# Designing a minibinder for an archaeal CopG-domain protein

The target is an archaeal protein containing a ribbon-helix-helix CopG domain.

Target sequence, possibly one domain of the full protein: MSERLSIVVPKDLNKEIEDLQKILKMDKSTLIRYLLSKSIEEIRIETAINEYRNEKVSFGKASEIAGVNLWRFIDICHQNNIPLKFSKDDAQVGIDFVEKFDFDEYETLMKKKLKNVD

The starting binder has 71 residues: SYEELNKAFDYLQDKIEELKDLLPDNELEFFAFMVYFKRKAAEKGKVSIEKAYRFLIAMRIKLESVIREKQ

Modelled complex:
């Protein structure tokens, strides 16, 4: 489903659009839709990063603002040198859980399960 | 195998994404960052395939435990 938009653009901007049309070999409508989509994506990501960095939103909310999944948002944060708010104490809790987990018992159960599936 | 490890990471990451609204913010960050960086370490060869599988099993069990406590 499509909707029509009407805008007036300055001559200088229109000239830049036409120059890009030639470089990219796109018609004007296609190029404008591409530019709008790309700009909206960039603005959402930039906004999400700023809100997360300034502690205005949670990590999960920031990924929603950015319009990307959690994993892509972590990539983006890395690329932008955004400090992780995940503390070493939080990481140690997870490490302690893994170290206390009875892997010998679990491996025995998994070998039985894998053997039965085969 | 490395292909099976990648599928296991994909599964856990998809599960965390599916359940993100049920997790408190601090626990969501814990699971997301731990899984993400362990996967990166495994891709760089800094973690063996076997250790990565053990990590995924532990994280999946921990995730289920946290979800059960919230429901």

The site is largely helical. One part includes the target's Phe59, Leu70, Trp71, Ile74, Asp75 and His78, along with loop residues Leu84 and Phe86, and meets the binder's first two helices. Another, around the target's Phe97, Val98, Phe101, Phe103 and Tyr106, meets the third. All structures and changes in binding described here are computed, not measured.

## Trial 1

The binder's Met34, in helix 2, rests against the target's Phe86. Would you keep or drop the replacement of methionine 34 to arginine?

Either way; predicted binding hardly shifts, and the starting design stays. Arginine only grazes the target's Phe86 and Ala91. New hydrogen bonds, from binder Asn26 to target Asp90 and from binder Glu29 to the target's Phe59 backbone, may offset the looser packing.

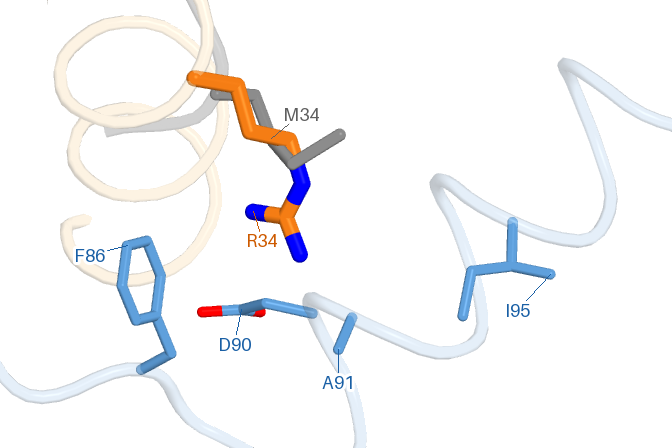
Methionine 34 to arginine near Phe86 and Ala91, with the old side chain gray, the new one orange and target residues blue. Dashes in these pictures mark polar contacts in a single prediction; the text counts only contacts that most of the models share.

## Trial 2

In binder helix 1, Glu17 touches the target's Asn69 and Leu70 and hydrogen-bonds to the Leu70 backbone. True or false: glutamate 17 to lysine would cost predicted binding.

True, and the loss is large. No reliable bound arrangement emerges. Lysine reverses the charge and its side chain cannot accept a hydrogen bond, either of which could matter.

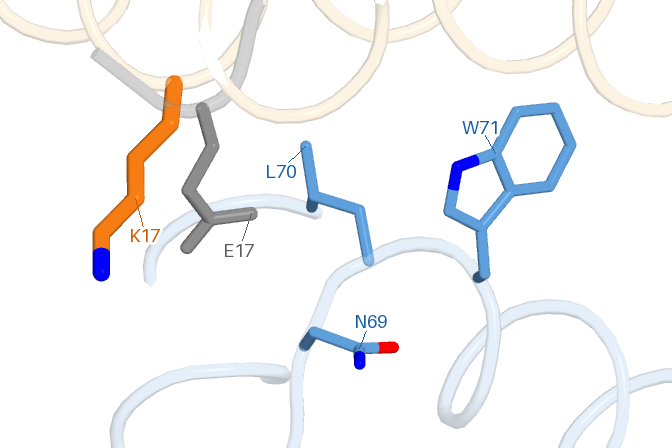
Glutamate 17 to lysine, with the target's Asn69, Leu70 and Trp71.

## Trial 3

Tyr36, in binder helix 2, lies against the target's Trp71, Ile74 and Asp75, hydrogen-bonding to the last. Does tyrosine 36 to lysine make the binder stickier?

No, it is predicted to be less sticky, and its placement becomes uncertain. Lysine could in principle pair with Asp75, but a flexible chain is probably a poor substitute for a ring against Trp71 and Ile74.

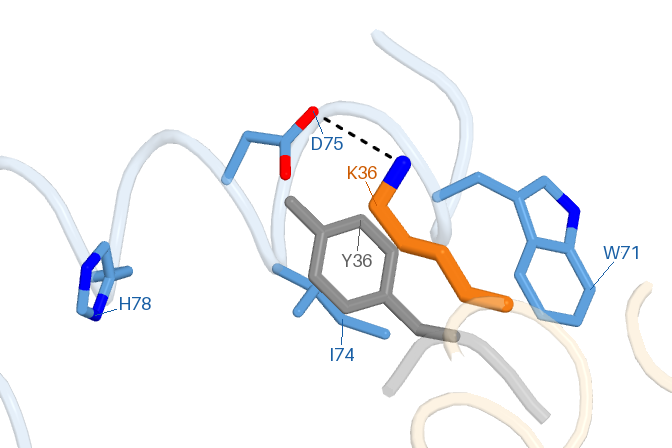
Tyrosine 36 to lysine, with the target's Trp71, Ile74 and Asp75.

## Trial 4

In binder helix 3, Arg54 touches the target's Phe103 and forms a salt bridge with its Glu107, while Ile57 meets its Phe101 and Tyr106. Is arginine 54 to glutamine, combined with isoleucine 57 to glutamate, better, worse or a tie?

A predicted tie, so neither is kept. Gln54 merely brushes Phe103, Glu57 makes no lasting contact, and binder Ala58, Ile61 and Lys62 each lose a partner. The contacts do not explain why this costs so little.

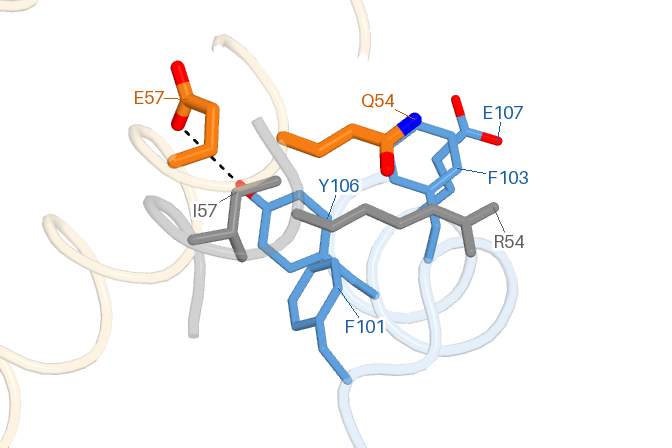
Arginine 54 to glutamine and isoleucine 57 to glutamate, with the target's Phe101, Phe103, Tyr106 and Glu107.

## Trial 5

The binder's Met34 still sits against the target's Phe86. Gain, loss or no change from methionine 34 to asparagine?

A predicted gain, making this the best design so far. Asparagine keeps the Phe86 contact, binder Phe37 now reaches that ring too, and binder Met59 meets the target's Phe97. The shorter side chain may let its neighbors settle closer.

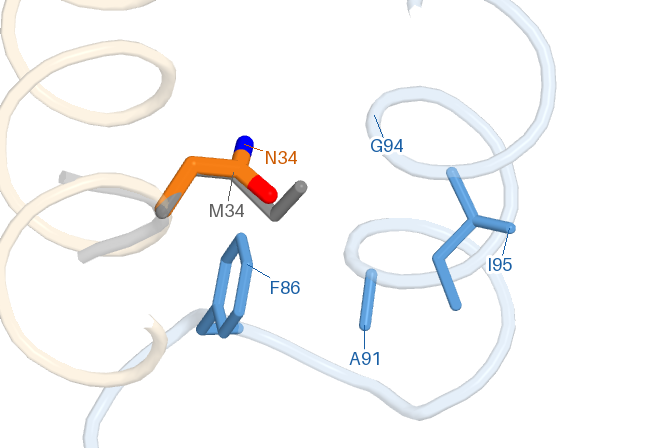
Methionine 34 to asparagine, with the target's Phe86, Ala91 and Gly94.

## Trial 6

The binder's Glu17 touches the target's Asn69 and bonds to its Leu70 backbone. Would you keep or drop glutamate 17 to glutamine?

Either way; modelled binding is about level, and glutamate stays. Glutamine preserves these contacts, and binder Lys20 gains a salt bridge to target Glu64. Unlike lysine, glutamine resembles glutamate in shape and can accept a hydrogen bond, which may explain the tolerance.

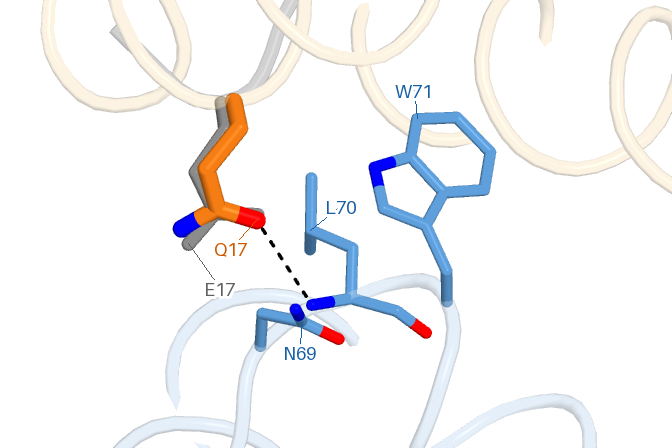
Glutamate 17 to glutamine, with the target's Asn69 and Leu70.

## Trial 7

In the best design so far, Arg54 leans on the target's Phe103. True or false: arginine 54 to methionine would cost predicted binding.

True, and heavily, with no dependable model of the complex. Glutamine was tolerated here in a paired replacement, so positive charge seems dispensable. The position may prefer a polar side chain, though that is tentative.

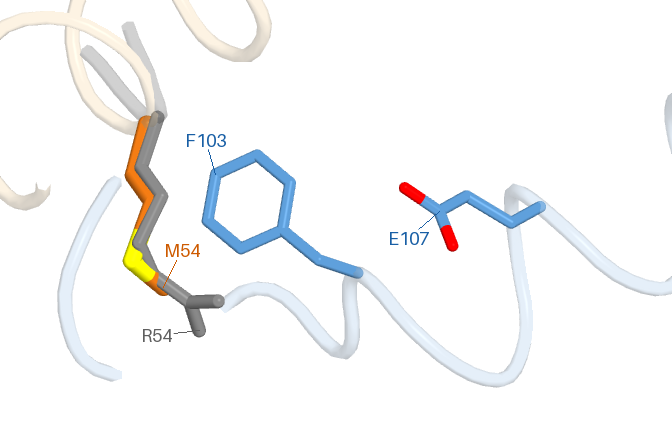
Arginine 54 to methionine, with the target's Phe103 and Glu107.

## Trial 8

Phe33, in binder helix 2, nestles among the target's Phe59, Ile74, Leu84 and Phe86. Does phenylalanine 33 to isoleucine make the binder stickier?

No, far less sticky in the prediction. Isoleucine reaches only Leu84 and Phe86, and binder Asn34 and Phe37 lose touch with Phe86. New hydrogen bonds from binder Glu29 to the target's Tyr52 and Lys85 backbone do not compensate. A smaller, branched side chain apparently cannot span this hydrophobic pocket.

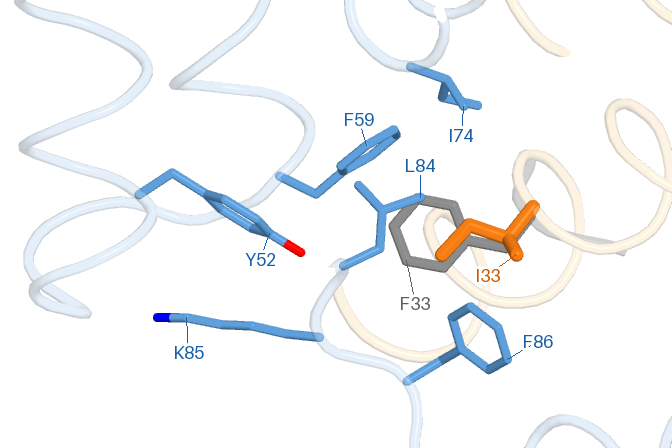
Phenylalanine 33 to isoleucine, with the target's Phe59, Ile74, Leu84 and Phe86.

## Trial 9

The binder's Phe33 has the same hydrophobic partners as before. Is phenylalanine 33 to alanine better, worse or a tie?

Much worse for predicted binding, and the binder cannot be placed reliably. A methyl group would leave most of the pocket empty, again suggesting that the ring is an anchor.

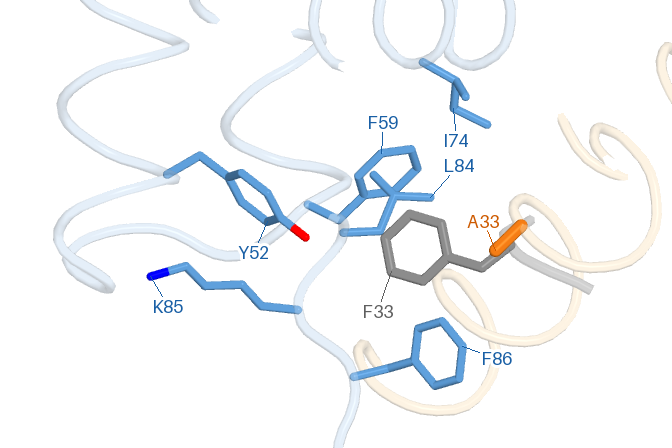
Phenylalanine 33 to alanine, with the target's Phe59, Ile74, Leu84 and Phe86.

## Trial 10

Gln13, in binder helix 1, touches the target's Trp71 and makes a backbone hydrogen bond to it. Asp25, in helix 2, touches the target's Ser58. Gain, loss or no change from glutamine 13 to arginine together with aspartate 25 to glutamate?

A predicted loss. Arg13 retains the Trp71 contacts, and Glu25 adds hydrogen bonds to the target's Ser58 and the backbone of its Phe59 and Gly60. These contacts leave the loss unexplained, and neither replacement can be singled out.

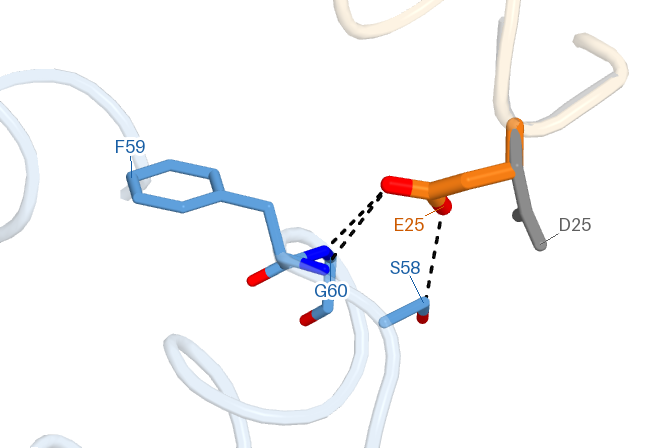
Aspartate 25 to glutamate, with the target's Ser58, Phe59 and Gly60.

## Trial 11

Ala32, in binder helix 2, currently touches only the target's Trp71. Would you keep or drop alanine 32 to valine?

Keep it; predicted binding improves, giving a new best design so far. Valine reaches the target's Phe59, Leu70 and Ile74 as well as Trp71. Its two extra carbons probably fill hydrophobic space that alanine leaves open.

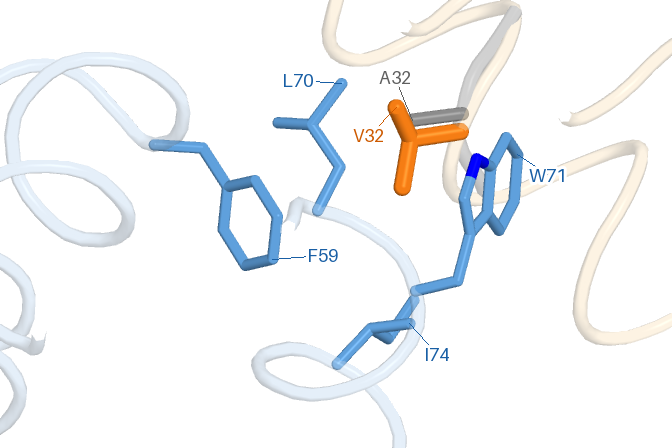
Alanine 32 to valine, with the target's Phe59, Leu70, Trp71 and Ile74.

## Trial 12

The binder's Asn34 rests on the target's Phe86. True or false: asparagine 34 to methionine, restoring the original residue, would cost predicted binding.

False; it is roughly retained, and asparagine stays. Methionine touches the target's Phe86 and Gly94. Asparagine's earlier advantage seems to depend on its surroundings, which now include Val32.

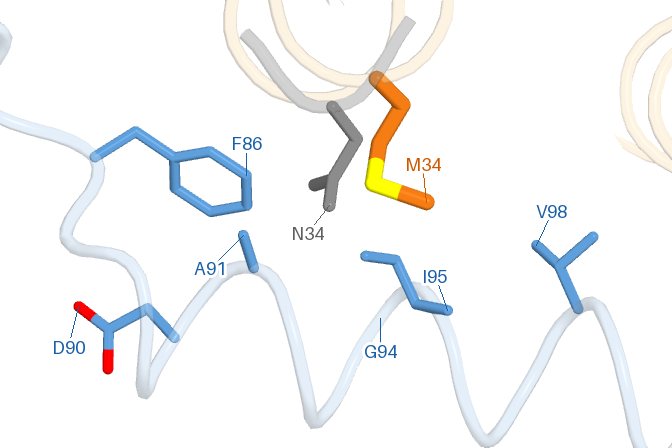
Asparagine 34 to methionine, with the target's Phe86 and Gly94.

## Trial 13

Phe37, in binder helix 2, lies against the target's His78, Leu84 and Phe86. Ile61, in helix 3, meets its Phe101 and Tyr106. Does phenylalanine 37 to tyrosine, with isoleucine 61 to alanine, make the binder stickier?

Yes, it is predicted to be stickier, and both are carried forward. Each position keeps its partners, and Tyr37 adds a hydrogen bond to His78. Binder Asn34 loses its Phe86 contact, while binder Tyr36 loses packing, and Lys40 a salt bridge, with target Asp75. The new hydroxyl plausibly helps, but the two replacements cannot be credited separately.

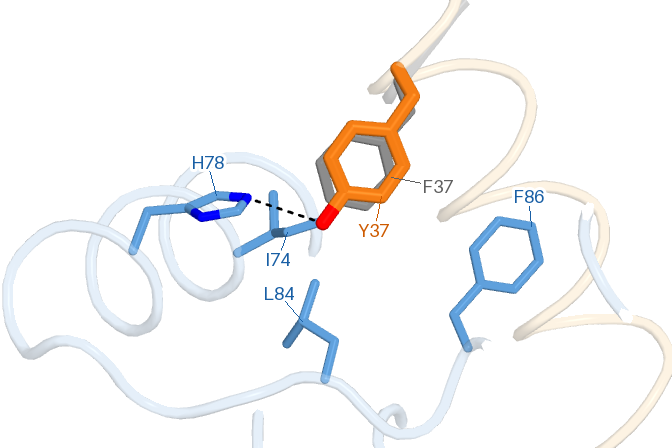
Phenylalanine 37 to tyrosine, with the target's His78, Leu84 and Phe86.

## Trial 14

The binder's Glu17 still meets the target's Asn69 and Leu70, while Ser65, in helix 3, has no consistent target partner. Is glutamate 17 to glutamine, plus serine 65 to alanine, better, worse or a tie?

A predicted tie, and neither is adopted. Gln17 preserves the contacts, binder Lys20 again pairs with target Glu64, and Ala65 finds no partner either. So similar an interface fits the similar outcome.

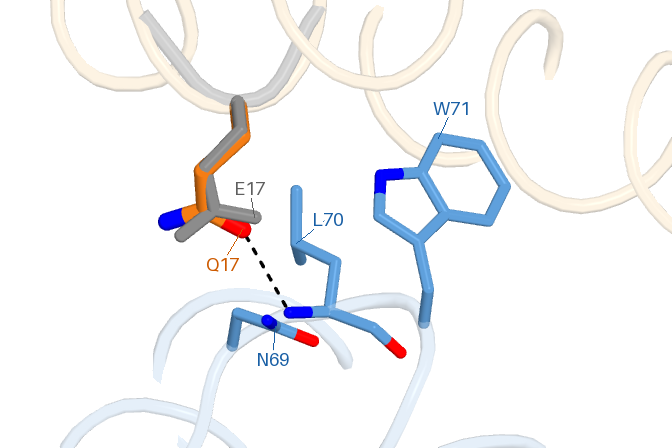
Glutamate 17 to glutamine, with the target's Asn69 and Leu70.

## Trial 15

Lys38, in binder helix 2, makes no persistent contact with the target. Gain, loss or no change from lysine 38 to tyrosine?

A loss of predicted binding. Tyr38 reaches the target's Ile95, binder Asn34 bonds to the target's Gly94 backbone, and binder Tyr36 regains packing with target Asp75. However, binder Tyr37 loses His78, hydrogen bond included, and Leu84. The added ring may shift the helix away from more valuable contacts.

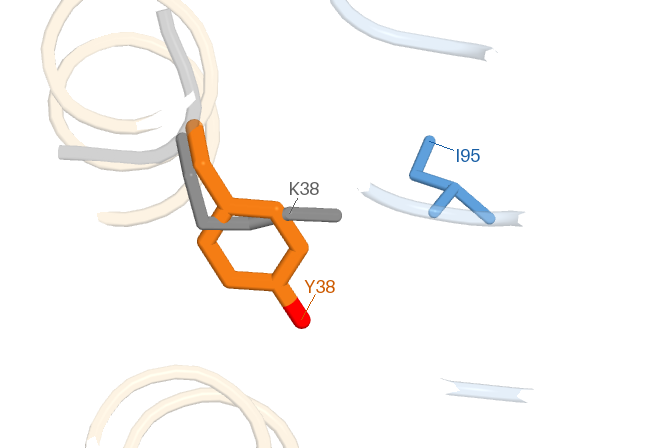
Lysine 38 to tyrosine, with the target's Ile95.

## Trial 16

In the best design so far, Glu17 touches the target's Asn69 and bonds to its Leu70 backbone. Would you keep or drop glutamate 17 to glutamine, alone this time?

Drop it; predicted binding suffers. Glutamine preserves the contacts, binder Lys20 pairs with target Glu64, and binder Tyr36 packs against target Asp75, so the contacts do not account for the decline. Given the earlier ties, glutamine looks at best neutral here.

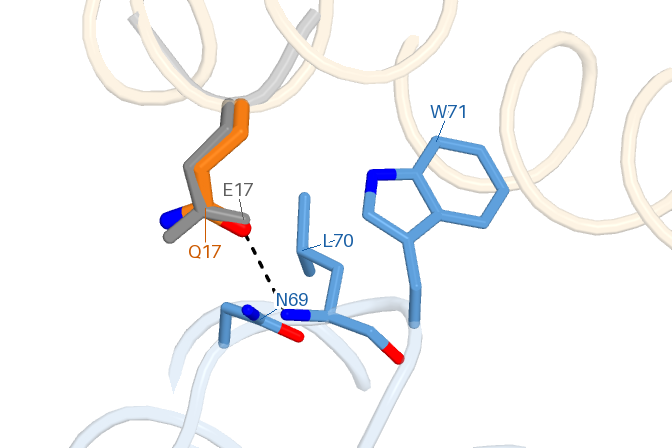
Glutamate 17 to glutamine, with the target's Asn69, Leu70 and Trp71.

## What this target wants

The overall best comes from trial 13 and carries Val32, Asn34, Tyr37 and Ala61. It is predicted to bind far better than the starting design, with a confidently modelled interface.

Final sequence: SYEELNKAFDYLQDKIEELKDLLPDNELEFFVFNVYYKRKAAEKGKVSIEKAYRFLIAMRAKLESVIREKQ

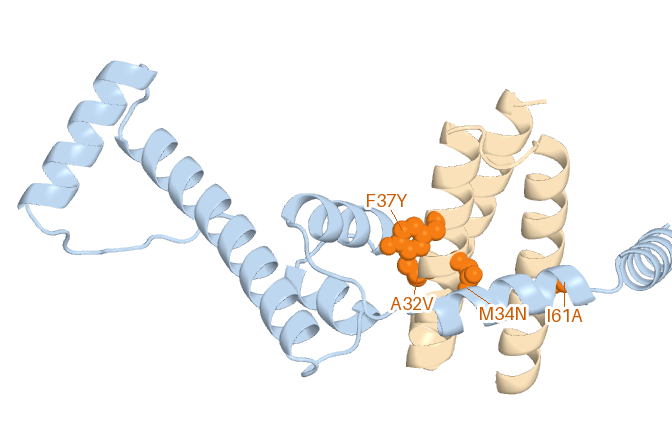
The final complex, with the target pale blue, the binder pale orange and the replaced side chains as orange spheres.

The predictions favor close hydrophobic packing from binder helix 2: phenylalanine at 33 among the target's Phe59, Ile74, Leu84 and Phe86, and valine at 32 against its Phe59, Leu70 and Trp71. They also favor tyrosines at 36 and 37, which combine ring packing with hydrogen bonds to the target's Asp75 and His78, although Tyr37 is tested only alongside Ala61. Binder position 34 is more forgiving.

In helix 1, the predictions favor glutamate at 17, bonded to the target's Leu70 backbone. Helix 3 covers the target's aromatic patch from Phe97 to Tyr106, where binder position 54 appears to suit a polar residue and alanine suffices at 61.

They argue against shrinking the binder's Phe33, and against lysine at 17 or 36, methionine at 54, tyrosine at 38, and the pairing of Arg13 with Glu25. Extra contacts alone do not ensure better predicted binding, especially when established ones are lost.